Substitutions in a minibinder against FlgB

The target was the flagellar basal body rod protein FlgB from Actinomycetota.

Target sequence: MSGVNLGDGVFDVTSYAMTGLTRRAELRANNIANAETPNFRAKTVDFESILSQRLRSGEVADLGMGPAGIETLRDNYVDVNGNSVDLEVETTEMIQDNLMFQAVINGFNYKADVLRSAIGGR

Starting binder: NNPMEAHLLQLFDGDGDEVPFGFNADEIEKLRELVQEGQRELREARRRAEEDGDDDDDVEDAEDEVFLSFLAKLIDFFN

Predicted complex (target, then binder):
């Protein structure tokens, strides 16, 4: 009666979110490191659009089989040096992503921790 | 020790005086409440399924639905 795909879906959703957040953090570190590099264009990853659509439709199985979001150029103004990095935005979004990462992990670990306690961990 | 556990402890240690850069205290409290509600809903889903005599697979399915709902709310909070 119950759908076996829900268990696979939780892993897929969590893995997708974690991979997307990790990749975005890598791109953000690169953006920040190149904040004054001539002709550097800042990049990001949008994983939330795909994830939100899948969560609303309930079709979360197989999510982890695809790419973790879409890497795109940020839609920023390009300065006179051809650089599109906005340090204030990068810093603010880094903290937002870090909090989202912590919240996802907290929810997943809480679910897994109940199982670990039953198995006899301390 | 897991470095991610250290980050989680900062967010959920309950000292309301620390507010991350780029957020205000109301936003952090809403995030904290969202996470705490997710935890409560997970406990409630397990309790109801076990009280009804559901097997382990059905209990896990109920918890998974709660987790997926929590994740959707989390994405909405940050977007």
């Amino acid at each position: 009666m119950s759908g076996v795909n829900l268990g696979d879906g939780v892993f897929d959703v969590t893995s997708y979110a974690m991979t997307g957040l990790t990749r975005r953090a890598e791109l953000r570190a690169n953006n920040i490191a190149n904040a004054e590099t001539p002709n550097f264009r800042a990049k990001t990853v949008d994983f939330e659009s795909i994830l939100s659509q899948r969560l609303r439709s309930g079709e979360v199985a197989d999510l982890g089989m695809g790419p973790a979001g879409i890497e795109t150029l940020r839609d920023n103004y390009v300065d006179v040096n051809g650089n599109s990095v906005d340090l204030e935005v990068e810093t603010t979004e880094m903290i937002q992503d870090n909090l989202m990462f912590q919240a996802v992990i907290n929810g997943f670990n809480y679910k897994a921790d109940v199982l670990r306690s039953a198995i006899g961990g301390r | 020790n897991n470095p991610m556990e250290a980050h989680l402890l900062q967010l959920f240690d309950g000292d309301g005086d620390e507010v991350p850069f780029g957020f205000n205290a109301d936003e952090i409290e809403k995030l904290r409440e969202l996470v705490q509600e997710g935890q409560r809903e997970l406990r409630e889903a397990r309790r109801r399924a076990e009280e009804d005599g559901d097997d382990d697979d059905d209990v896990e399915d109920a918890e998974d639905e709660v987790f997926l709902s929590f994740l959707a709310k989390l994405i909405d909070f940050f977007n």

Every structure and outcome here was computed, and none was measured at the bench.

1. R46Q/E60Q appeared detrimental to predicted binding. It replaced charged residues on the binder's second and third helices with neutral glutamines. Neither the starting design nor this variant could be placed reliably on the target, so I could not trace the loss to any contact.

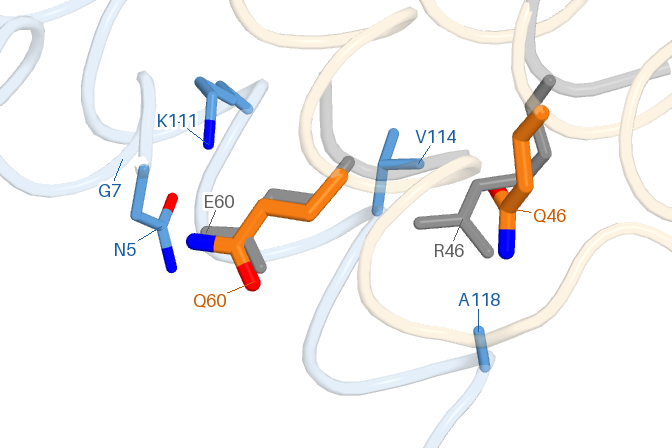
R46Q/E60Q near target K111, V114 and A118, with old side chains in gray, new ones in orange and target residues in blue. Dashes in these pictures mark polar contacts in a single prediction; the text goes by what most predictions agree on, which may be fewer bonds.

2. The way I read the prediction, L11V/F70I was a loss for binding against the parent, the best design so far, which was still the starting sequence. Smaller, beta-branched side chains went into the first and third helices. Such residues tend to suit helices less well, but with no settled pose that explanation was a guess.

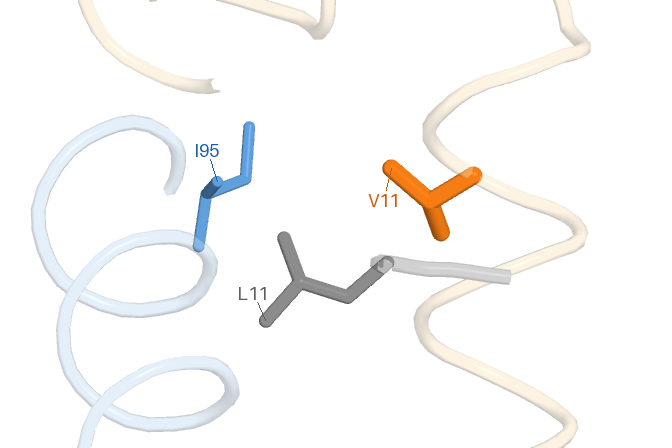
L11V near target I95, with the old binder laid onto the new pose.

3. The F67M/F70H variant was expected to bind less tightly than the parent. Two phenylalanines on the third helix gave way to a flexible methionine and a more polar histidine. That may have thinned a useful hydrophobic surface, although the binder's position remained uncertain.

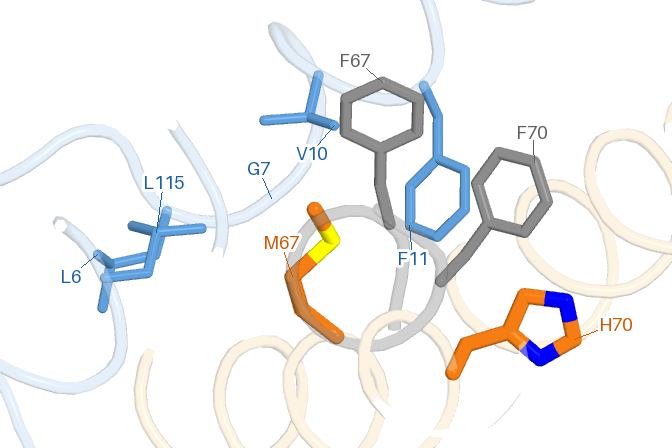
F67M/F70H near target V10, F11 and L115, with the old binder superposed on the new pose.

4. D57Y/F67W appeared inconsequential for predicted binding. This third-helix variant did take up a defined pose, in which binder W67 lay against target V10, T14, G107 and F108 and hydrogen-bonded to T14, while binder Y57 found no lasting partner. Those contacts did not explain the lack of benefit, and the parent was kept.

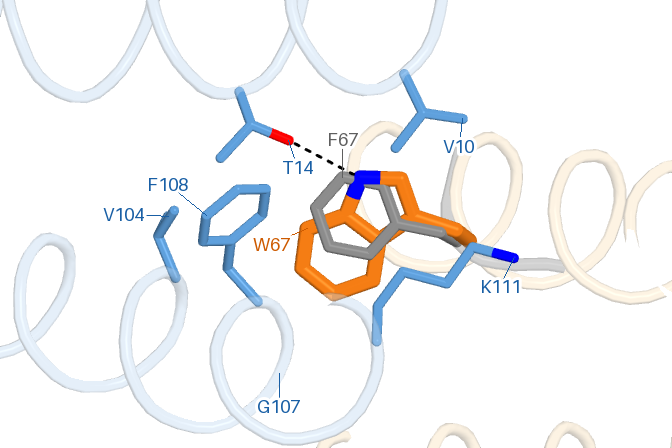
F67W among target V10, T14, G107 and F108.

5. As I saw it, F12Y/E60L was a loss for modelled binding. It added a hydroxyl to a ring on the first helix and exchanged an acid for leucine on the third. There was no trustworthy pose before or after, so the cause stayed open.

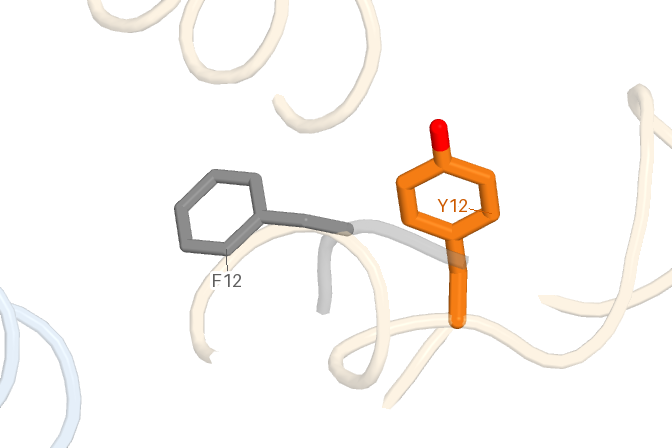
F12Y with the old binder laid onto the new pose and no target residue near enough to draw.

6. The D64F variant was predicted to hold the target less tightly than the parent. A small acid on the third helix became a large aromatic residue, and the binder still had no clear place on FlgB. Extra hydrophobic bulk at this position was evidently not enough to establish an interface.

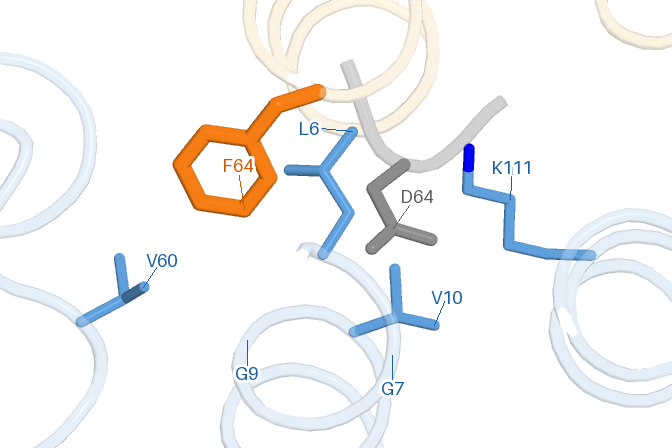
D64F near target L6, V10 and K111.

7. F23Q/F67I appeared harmful to computed binding. It removed aromatic rings from a binder loop and from the third helix, leaving a polar amide and a branched aliphatic side chain. Without a dependable pose, I could not say which change mattered.

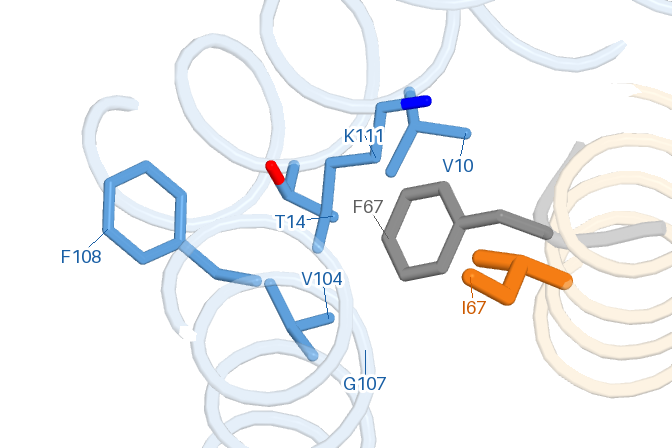
F67I among target V10, G107, F108 and K111.

8. To my eye, L8F/L74S was a loss for predicted binding. A leucine on the first helix grew into a ring, and one on the third shrank to a polar serine. The serine may have cost hydrophobic surface or helix stability, but the docking was too uncertain to tell.

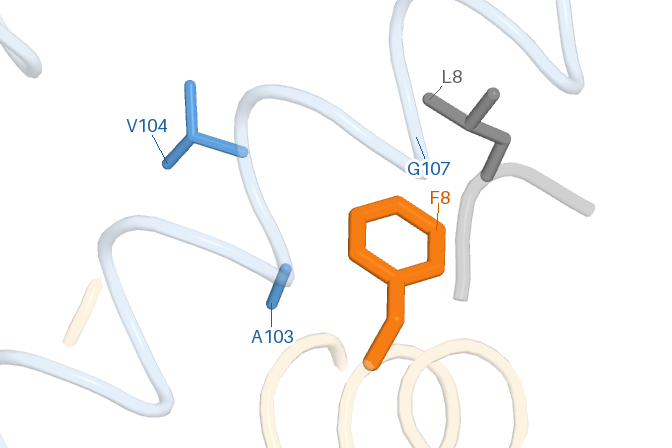
L8F near target A103, V104 and G107, with the old binder overlaid on the new pose.

9. The R46Y/D64S variant was expected to bind more weakly than the parent. It took a positive charge off the second helix and a negative charge off the third. Again no reliable contacts were available to explain the result, and the starting design remained the parent.

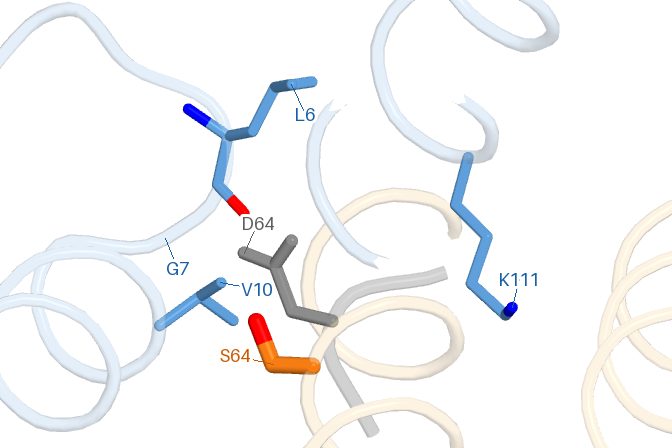
D64S near target L6, G7, V10 and K111.

10. E63L appeared strongly beneficial to predicted binding. With this single substitution on the third helix, the binder settled into a defined pose, its L63 resting against target K111, V114 and L115. A glutamate might seem the natural partner for a lysine, but the lysine's long hydrocarbon stem, together with the valine and leucine, offered a largely nonpolar patch. I inferred that leucine could cover it without the cost of burying a charge. This variant became the parent.

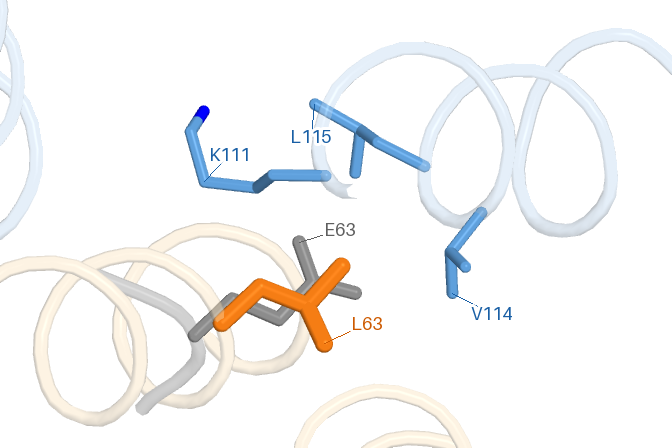
E63L against target K111, V114 and L115.

11. The way I saw it, D61N/F70L was a large loss for predicted binding. In the parent's third helix, D61 only grazed target L6, whereas F70 lay over target A103 and G107. The variant no longer had a dependable pose. Alanine and glycine leave a shallow stretch on a helix that a broad ring can cover, so I suspected the loss of the phenylalanine, though the two substitutions were not separated.

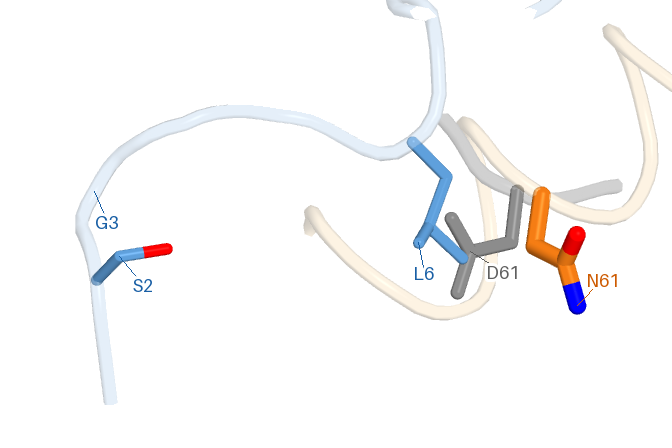
D61N near target S2, G3 and L6.

12. The R43S/F67L variant was predicted to bind far less tightly than the parent. On the second helix, binder R43 had leaned on target Y110 and hydrogen-bonded to it, while the short serine made no steady contact. Binder F67 had sat among target V10, G107, F108 and K111. Leucine kept V10 and K111 and picked up Y110, but let go of G107 and F108.

The pose also shifted. Binder F12 left target A103 and N106, and binder Q39 stopped packing against target Y110. Binder E60 gained a salt bridge to target K111, but both it and binder D64 came close to the like-charged target D8. Either shortened side chain might have let the binder slip.

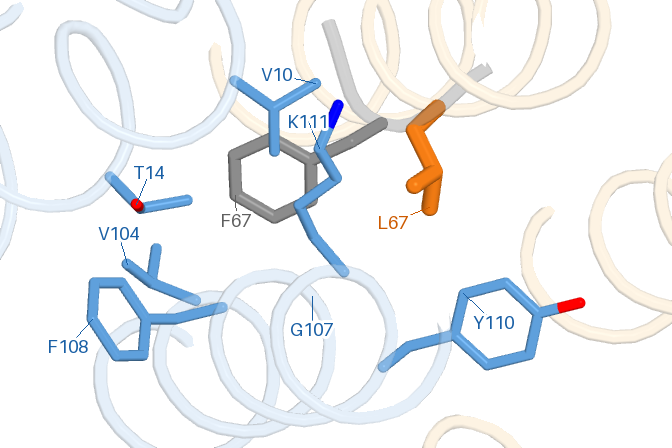
F67L among target V10, G107, F108, Y110 and K111.

13. E60V/I75L appeared to make little difference to modelled binding. On the third helix, valine at 60 touched target L115 just as glutamate had. Leucine at 75 kept target E48 and L51 and also reached S52. Elsewhere, binder P20 met target L99, while binder D64 lost target L6 and binder F70 lost target A103. The exchanges may simply have balanced, and neither substitution was carried forward.

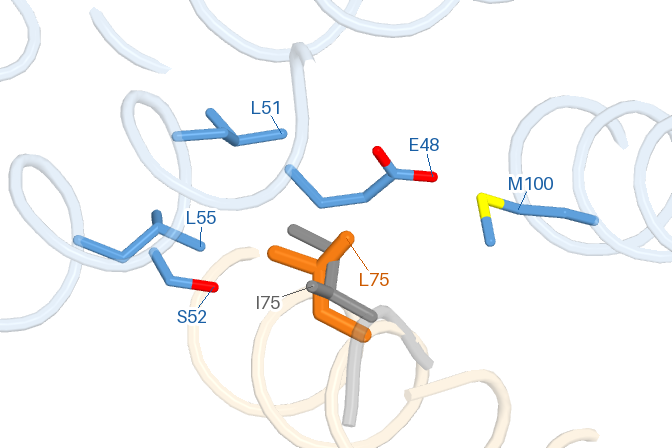
I75L beside target E48, L51 and S52.

14. By my reading, L68Y/A72L was a gain for predicted binding. Binder L68, on the third helix, had touched target V10 and L55. Tyrosine kept both, extended to G9 and V13, and hydrogen-bonded to the backbone of V10. One turn along, binder A72 had hardly reached target L55, whereas leucine lay against S52, L55 and R56.

Nearby, binder D64 traded target L6 for K111, binder L71 gained target V104, and binder I75 gained target S52. Both larger side chains plausibly filled space that had been left open, so I could not credit either alone. Both joined E63L in the new parent.

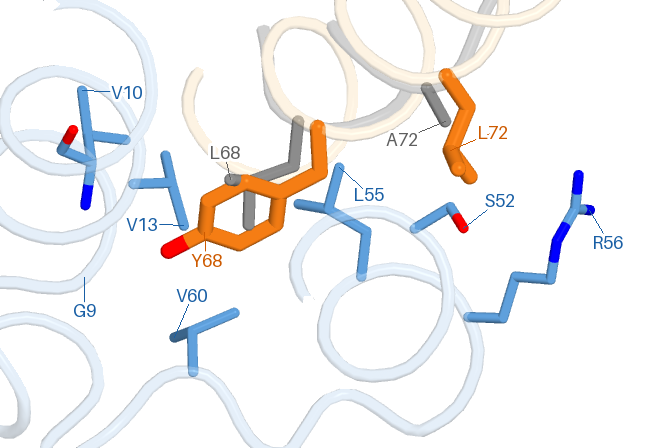
L68Y/A72L against target G9, V10, V13, S52, L55 and R56.

15. The G22A/F70Y variant was expected to bind more tightly than the parent. In the binder loop, G22 had just brushed target T92, and alanine's methyl group now rested on T92 and I95. On the third helix, tyrosine at 70 kept the ring over target A103 and G107 and added a hydrogen bond to the backbone of A103.

Binder F21 and F23 gave up target I95, and binder R46 lost its hydrogen bond to the backbone of target S117. The new packing, a stiffer loop or the tyrosine's hydrogen bond may have outweighed those losses. The pair was carried forward together.

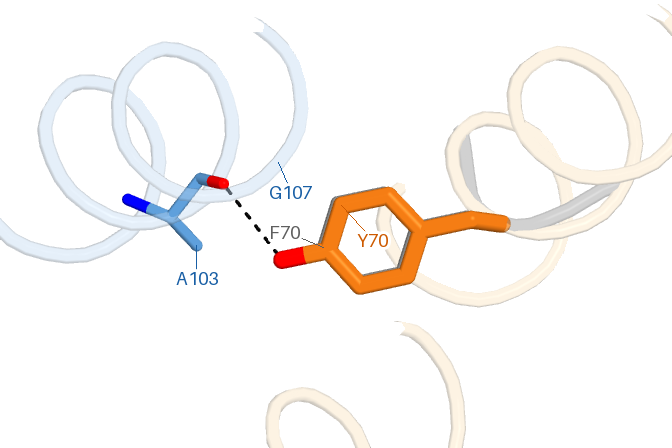
F70Y over target A103 and G107.

16. Q39L appeared detrimental to computed binding. On the second helix, glutamine had hydrogen-bonded to target N106 while lying against target Y110, and leucine kept only the packing. In the loop, binder F21 gained target T91 and binder A22 lost target T92. The missing hydrogen bond seemed the likeliest cause, since leucine offered nothing to the asparagine's amide. The parent kept its glutamine.

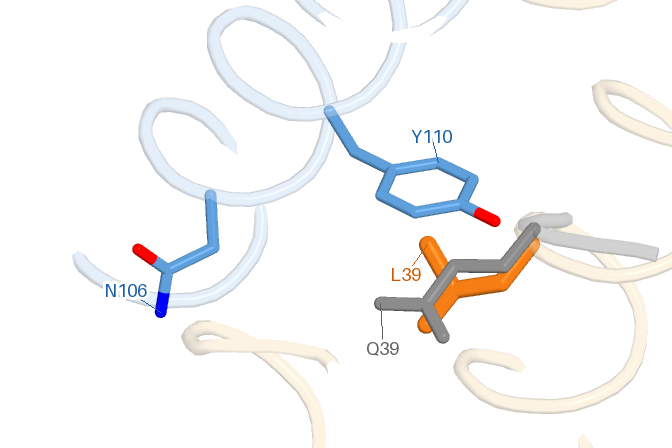
Q39L beside target N106 and Y110.

17. As I read it, L8Q/L74H was a large loss for modelled binding. Binder L8, on the first helix, had touched target Q102, and binder L74, on the third, had covered target A103 and V104. With both made polar, the binder could no longer be placed with confidence. Histidine was probably a poor match for that nonpolar patch, although the glutamine could have contributed too.

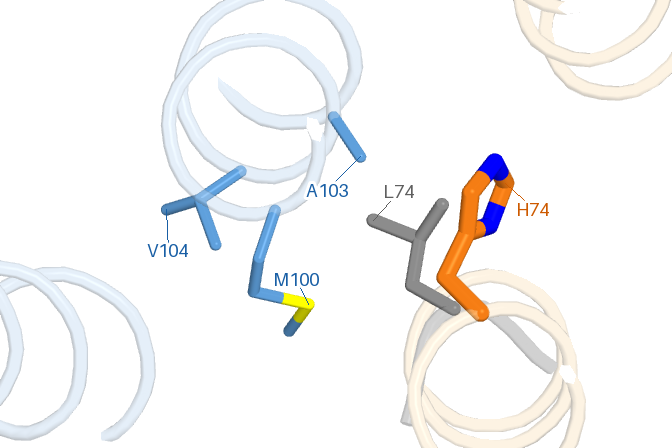
L74H near target M100, A103 and V104.

18. The F67L/I75L variant was predicted to bind much more weakly than the parent. Leucine at binder position 67 still met target V10 and G107 but no longer reached F108 or K111, while leucine at 75 kept the same partners as isoleucine. Binder D64 stopped packing against target K111 and binder L71 lost target L55, although binder E60 gained a salt bridge to K111. I suspected F67L, because it shed contacts and had featured in another large loss, whereas I75L had been part of a neutral pair. Neither was tested alone.

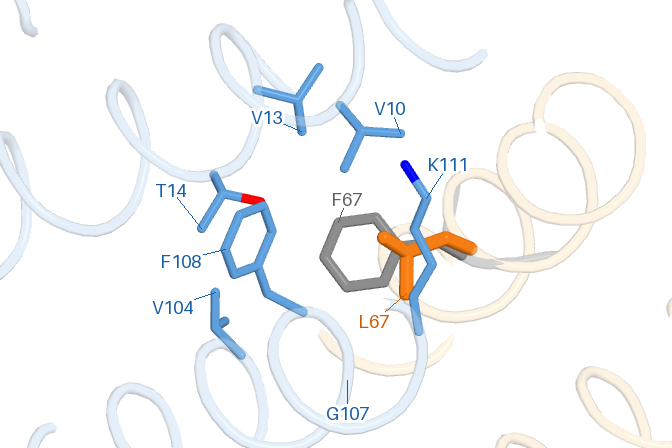
F67L among target V10, V13, G107, F108 and K111.

19. L42I/F67R appeared severely detrimental to predicted binding. Binder L42, on the second helix, had rested on target Y110 and K111, and binder F67 had occupied the site lined by target V10, G107, F108 and K111. The variant had no reliable pose. Arginine would have brought a positive charge into mostly nonpolar surroundings beside a lysine, which seemed the likelier problem, though the altered branching at 42 may also have hurt.

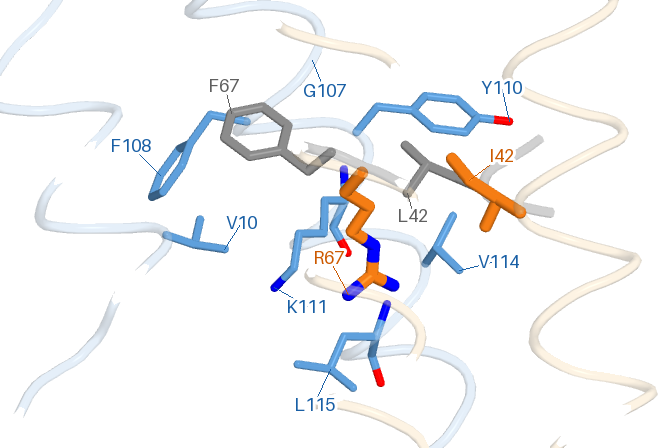
L42I/F67R near target V10, F108, Y110 and K111, with the variant laid onto the parent's pose.

The best design was therefore variant 15, which carried G22A/E63L/L68Y/F70Y/A72L relative to the start. It had a confidently modelled interface and was predicted to bind far better than the starting design.

Final binder: NNPMEAHLLQLFDGDGDEVPFAFNADEIEKLRELVQEGQRELREARRRAEEDGDDDDDVEDALDEVFYSYLLKLIDFFN

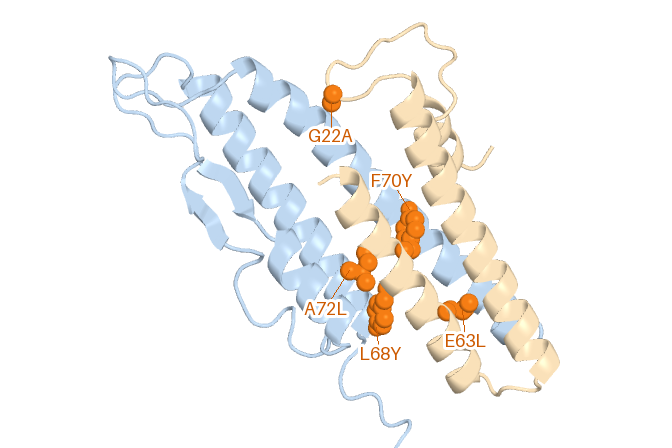
The whole final complex, with the target in pale blue, the binder in pale orange and the side chains that differ from the start as orange spheres.

What the predictions favored against FlgB was a long, mostly hydrophobic face on the binder's third helix. Leucine at 63, against target K111, V114 and L115, was the one gain traced to a single substitution. Phenylalanine at 67 spanned target V10 and F108, and every variant with a nonaromatic residue there fared worse, always alongside a second change. Tyrosines at 68 and 70 combined ring packing with hydrogen bonds to the target backbone, and leucine at 72 reached the surface around target L55, each arriving as part of a pair. Binder L71, L74, I75 and F78 continued that face.

Around it, binder L8, L11, A22 and F23 covered the target helix from T92 to Q102, and binder L42 lay against target Y110 and K111. The best design kept polar side chains where they had partners: binder Q39 and R43 hydrogen-bonded to target N106 and Y110, and binder D64 and D76 formed salt bridges with target K111 and R56, respectively.

The predictions argued against an acid at binder position 63 and against trading the amide at 39 for leucine. On the evidence of paired substitutions, they also argued against removing the rings at 67 and 70 or making 74 polar. They favored nonpolar side chains large enough to reach the target's nonpolar patches, with the neighboring hydrogen bonds to target N106 and Y110 left intact.